The target is a four helix bundle protein from the Patescibacteria group.

Target sequence: MEYKQYRVRTPVKSFRDLEVYRQTILLSSEIFKFIPEIKRAKKDRCLLDEFEILYSLSKLIPKLIAESYGDRFSSNEMAFGKLEQAMRVIANIVAKIDFITATIGNSEIKEKLNKVLFKYQGQRVKINNLRRAWLRVYQERGGFQKREK

Starting binder sequence: QSLYKKYAKAYNFDIDEEEFREFLLDQIESAIRQLAQVYLEEGFDAKKVEKDLKSFLKKIEKLSLEKLVEVFDYLINEPYFSFNKLREKLNQ

Structure prediction before any mutation:
């Protein structure tokens, strides 16, 4: 509790400072860890292919977030669109996880995947909140809003 | 109660109430910090932004689970979320 300092963090200086970037990198890493485990268990090749597709989808999200940050300095419309695309990729990940869990019988793998799914849903909300915060800045840059005293 | 059921279904809450509370706190804190960063980019006084941020986070940590759900619901549905609107919501 007290280790969550209430001080404002240093202003964002790169996309690497964005929480959603760091967290979706970590989630992609969590997905990657299934692949060696599936290979060692000599699982069905089709199952391995599904996890490799899932991993490929997961890598798109931090890439889109990083690109959206850069786009803010040239095209706000492109930046917002890439955040929306990141959210759509998360929806695809959710659907893929649902398909995998409906197909497999291993309850341990299902439990781990459902935890990953829950974390992605949380990140989707945070990405939308980031988009809304950036949209507000963009709308106010056309002329200063009256400052609140 | 109905807001709790709405989000329990939407976010697959196989988690207990303590984990759900932690989820809400994390989501609300993230949104407040994102907005604070926006204020800094717009040139607002950093001392005031930091003071308000600290005040909001302390208030949020003390809320009941039901109030946290209400704040979260308000936050994700309010198109022009701001520190002033959050302050008004917390004073209801």

All structures and effects on binding described here were computed, and none was measured in an experiment.

The first variant carried Y11->F, in the binder's first helix, where the tyrosine had rested against target Q121 and V125. The interaction was predicted to gain strength over the starting design. F11 kept those contacts and reached target F118, while binder F23 and Q27 settled against target G122. Losing the hydroxyl probably suited this largely nonpolar patch. The variant became the working design.

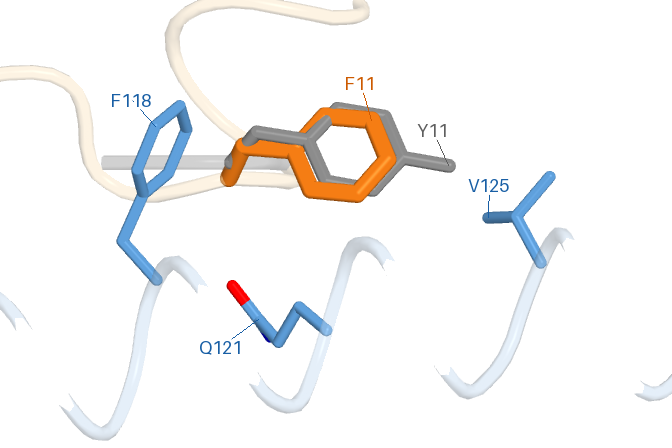
Y11->F beside target F118, Q121 and V125, with the old side chain in gray, the new one in orange and target residues in blue. Each close-up shows one of several predicted models, with close polar atoms joined by dashes; a bond that most other predictions lack is treated as absent in the text.

The next mutation was L75->I, in the binder's fourth helix, where the leucine's backbone had hydrogen bonded to target R132. The predicted outcome for binding was an improvement, and the mutation was carried forward. I75 made the same backbone bond, so the contacts did not explain the gain.

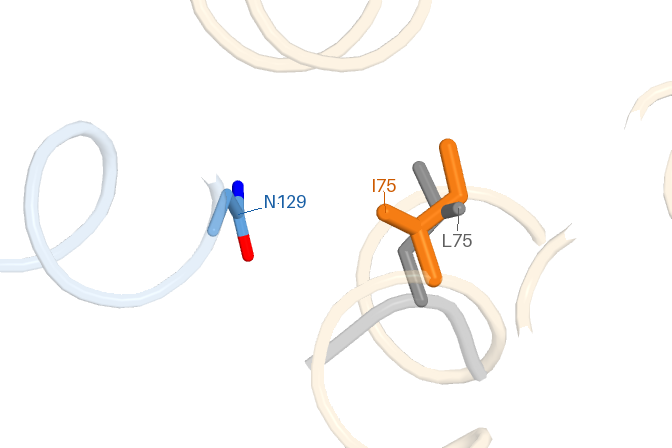
L75->I near target N129.

In the binder's second helix, S30->T replaced a serine that hydrogen bonded to target E19 and lay against K126. The binder bearing it was expected to stick worse than the working design, and it was set aside. Threonine preserved both contacts. Its branched side chain, generally less favorable in a helix, may have been the cost.

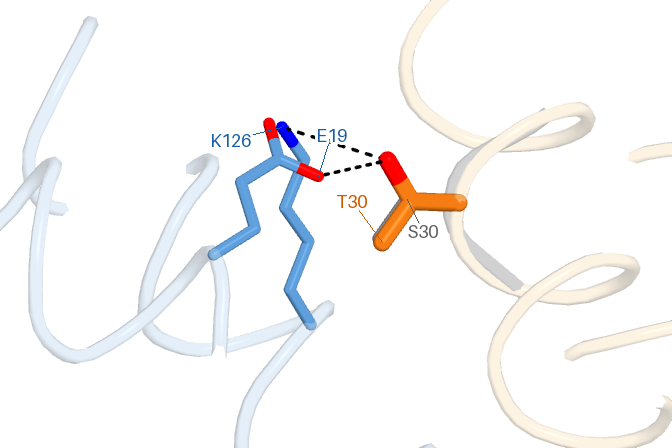
S30->T with target E19 and K126.

Another variant combined L40->I + E42->H + Y80->P. In the second helix, L40 had grazed target V8 and R9, while E42 had touched V137 and formed a salt bridge with R141, close to the like charge of E140. Y80, in a loop, had only brushed target R136 and Q139. The modelled interaction was stronger, and this became the working design.

The binder shifted its pose. I40 only grazed target T10, but H42 made a backbone hydrogen bond with target Q5 and nestled against F73, V137, Y138 and R141. P80 lay on target R132 and L135. Binder A31 gained contact with target N129, and L35 with A133 and R136, although some contacts disappeared, including that of binder Q37 with target V12. Broader packing and relief of the repulsion near E140 plausibly helped, but no single mutation could be credited.

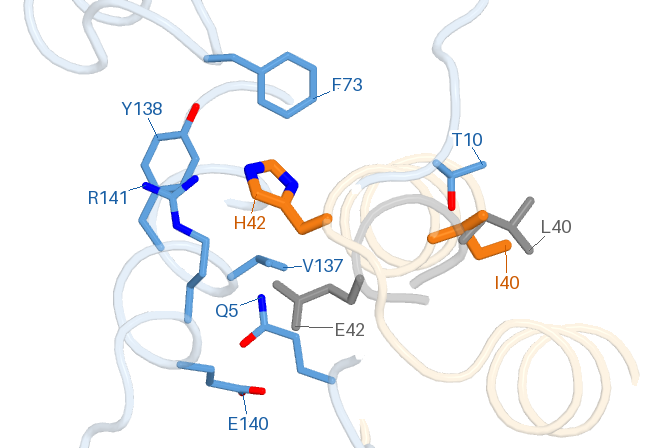
E42->H and L40->I with target Q5, T10, F73, V137, Y138, E140 and R141.

The combination Y4->R + S30->T + F81->P altered three parts of the binder. Y4, in the first helix, had no lasting target contact, S30 met target E19 and K126, and the loop residue F81 skimmed R132 and R136. Predicted binding declined, so the mutations were dropped. R4 and P81 engaged the target no more than their predecessors, and T30 lost the hydrogen bond to E19. Among other rearrangements, binder F23 left target F118 and binder Q34 left N129. The threonine had already been unfavorable alone, but its share of this loss was uncertain.

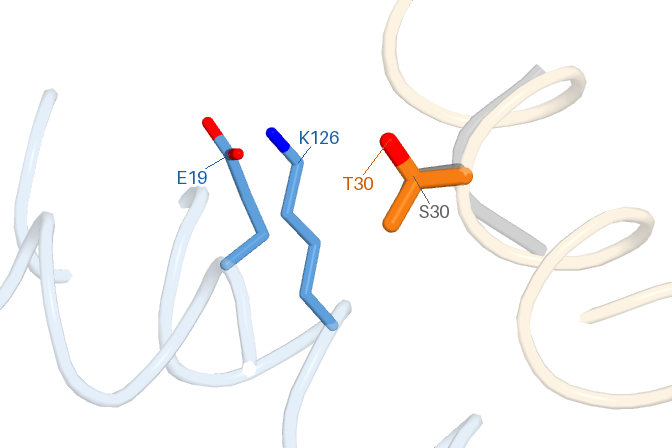
S30->T, as part of the combined variant, with target E19 and K126.

The mutation E41->D shortened a second-helix side chain that hydrogen bonded to target Y69 and formed a salt bridge with R72. This binder was predicted to hold on about as well as the working design, which was retained. Aspartate kept the bond to Y69 but lost the salt bridge, suggesting that this charge pair contributed little.

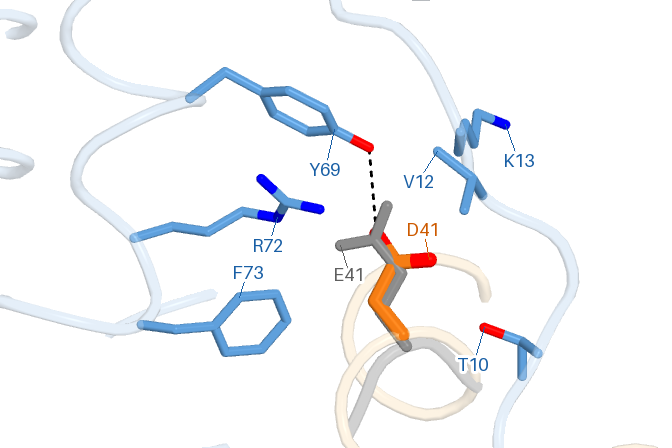
E41->D with target T10, V12, K13, Y69, R72 and F73.

F81->P was then made alone, replacing the loop phenylalanine that lightly touched target R132 and R136. The computed interaction lost strength, and the variant was discarded. P81 brushed only R136. Binder N77 lost its backbone hydrogen bond to target R132, binder E78 traded its salt bridge with R132 for a backbone bond, and P80 gained contact with R136. A second consecutive proline probably bent the loop into a less suitable shape.

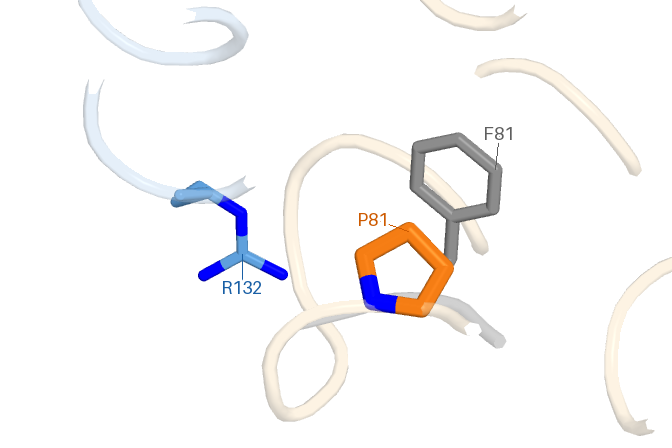
F81->P near target R132.

The mutation V38->A trimmed a second-helix valine that sat against target A133, W134 and V137. The predicted outcome was a steep decline in binding, and the valine stayed. The variant could not be placed on the target with confidence, so its contacts were unknown. Alanine was probably too small to fill this hydrophobic site.

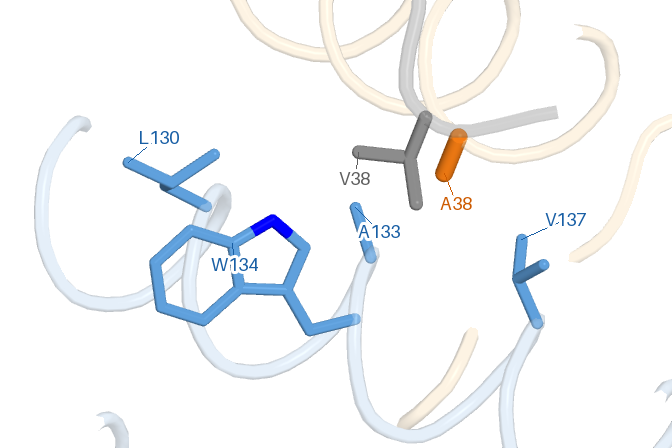
V38->A, laid onto the earlier design's pose, with target L130, A133, W134 and V137.

Next came Q1->M + N77->S + L86->I. Neither Q1, at the binder's N-terminus, nor L86, in its fifth helix, had a stable target contact, while the loop residue N77 bonded to target R132 through its backbone. The binder was expected to stick about as well as the working design, and the mutations were not kept. S77 preserved the bond, and M1 and I86 remained uninvolved, which fitted the unchanged prediction.

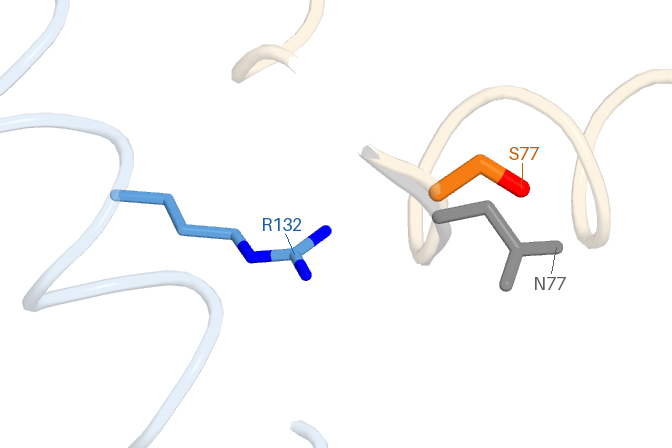
N77->S, as part of the combined variant, with target R132.

In the binder's third helix, K48->Y replaced a lysine that leaned on target Y3. The modelled interaction kept about the same strength, and the lysine was retained. Y48 also lay against Y3, where an aromatic ring apparently offered no advantage over the lysine's long aliphatic stem.

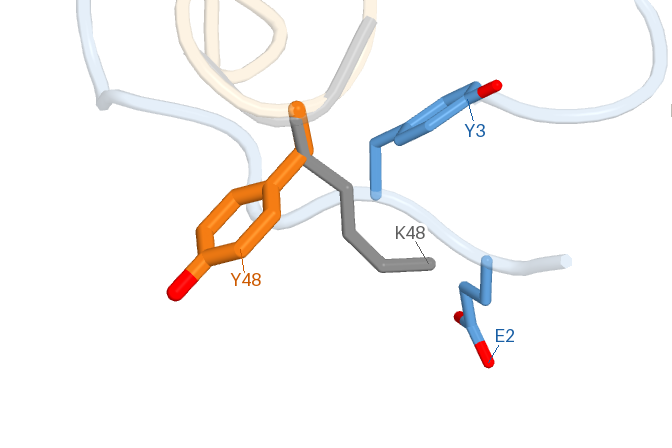
K48->Y with target E2 and Y3.

The mutation F13->I changed a binder loop residue that had no persistent target contact in the working design. Predicted binding was essentially unchanged, and the mutation was not adopted. I13 reached target F118, but this added contact was presumably too peripheral to matter.

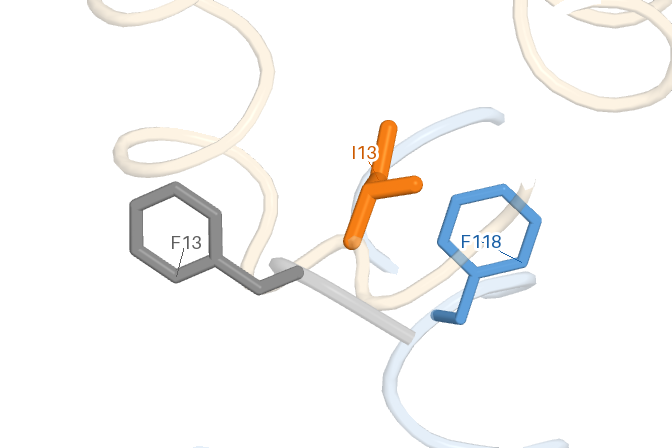
F13->I beside target F118.

N77->S was also made by itself, at the loop position whose backbone bonded to target R132. This binder was predicted to stick as well as the working design, which again stayed in place. The bond survived, consistent with a main-chain contact that either small polar residue could supply.

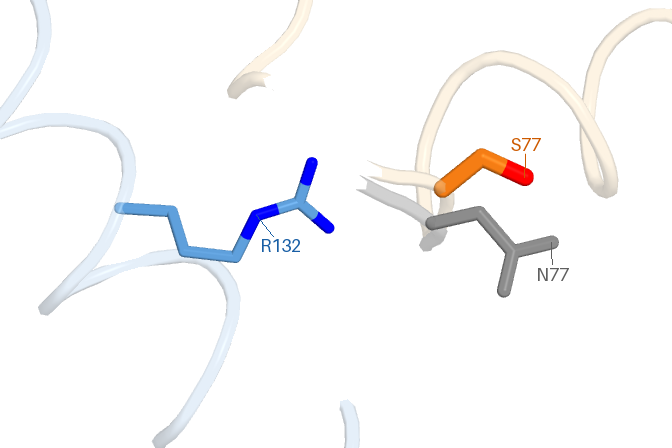
N77->S alone, with target R132.

In the binder's first helix, A10->E replaced an alanine that just reached target Q121. The computed interaction held roughly its former strength, and the alanine was kept. E10 made no lasting target contact, so its charge probably faced solvent.

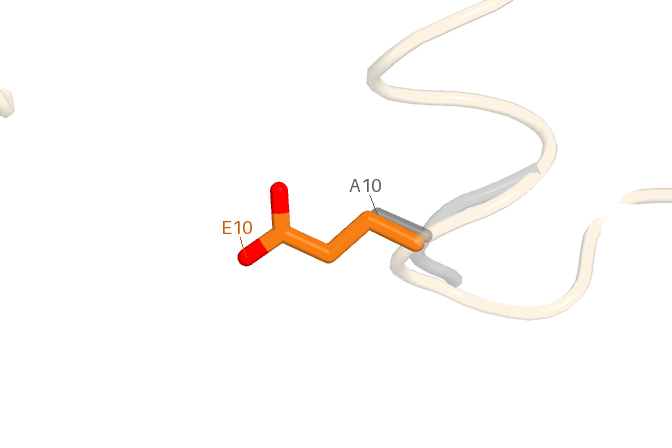
A10->E, with no target residue close enough to be drawn.

The mutation N84->D placed an acid in the binder's fifth helix, where the asparagine had touched target E2 and hydrogen bonded to it through both backbone and side chain. The predicted outcome was no appreciable change, and the mutation was left out. D84 still touched E2, but it lost the hydrogen bonds and brought like charges together. The contacts did not explain this tolerance, though the target's N-terminus may have been flexible enough to adjust.

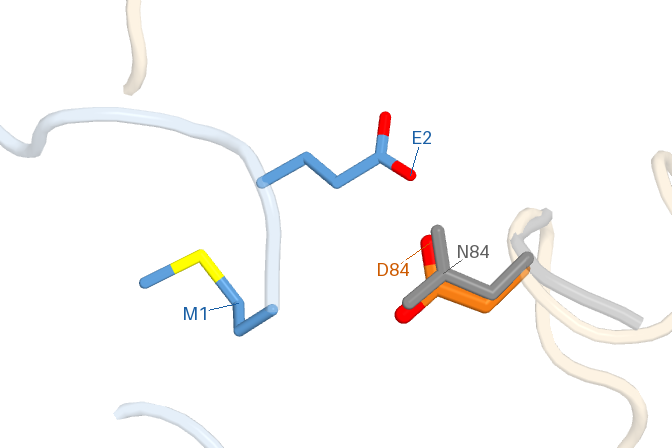
N84->D with target M1 and E2.

At the neighboring binder position, F83->W enlarged a residue that lay against target Y3 and made a backbone hydrogen bond with E2. The binder bearing it was predicted to stick far worse than the working design, and it was rejected. W83 touched and hydrogen bonded to Y3 but lost the bond to E2. Binder H42 and P80 gained contacts with target R141 and R136, respectively, but binder Y39 lost its packing with target Y3, H42 with F73, and F44 with V137. The larger ring probably pried apart this closely fitted region.

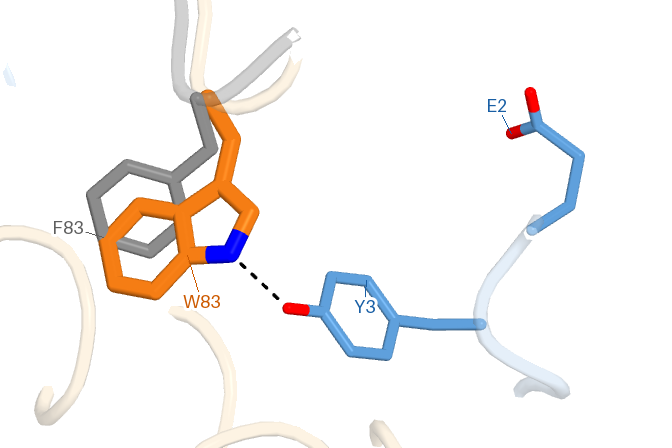
F83->W with target E2 and Y3.

The best design overall therefore carried Y11->F + L40->I + E42->H + L75->I + Y80->P. Its interface was modelled with confidence, and its predicted binding was far better than that of the starting design.

Final binder sequence: QSLYKKYAKAFNFDIDEEEFREFLLDQIESAIRQLAQVYIEHGFDAKKVEKDLKSFLKKIEKLSLEKLVEVFDYIINEPPFSFNKLREKLNQ

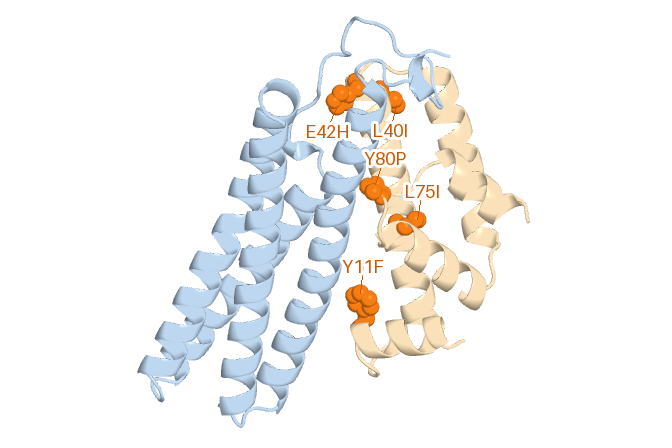
The final complex, with the target in pale blue, the binder in pale orange and the side chains that differ from the start as orange spheres.

The predictions favored a binder whose second helix lay along the target from G122 to R141, with side chains of well-matched size. Position 38 needed the hydrophobic bulk of valine against target A133, W134 and V137, and position 83 suited phenylalanine beside target Y3. Phenylalanine was preferred to tyrosine at 11, near target V125, serine to threonine at 30, near E19, and isoleucine to leucine at 75. H42 and P80 packed broadly, although they were favored only as a set with I40. Binder D26, Q27 and Q34 supplied polar contacts, and Y39 and F44 aromatic packing, but these were never varied.

Positions 10, 13, 41, 48, 77 and 84 tolerated the substitutions tried without predicted benefit. The models argued against shrinking V38, enlarging F83, putting threonine at 30, or placing a second proline at 81 in the loop that held target R132.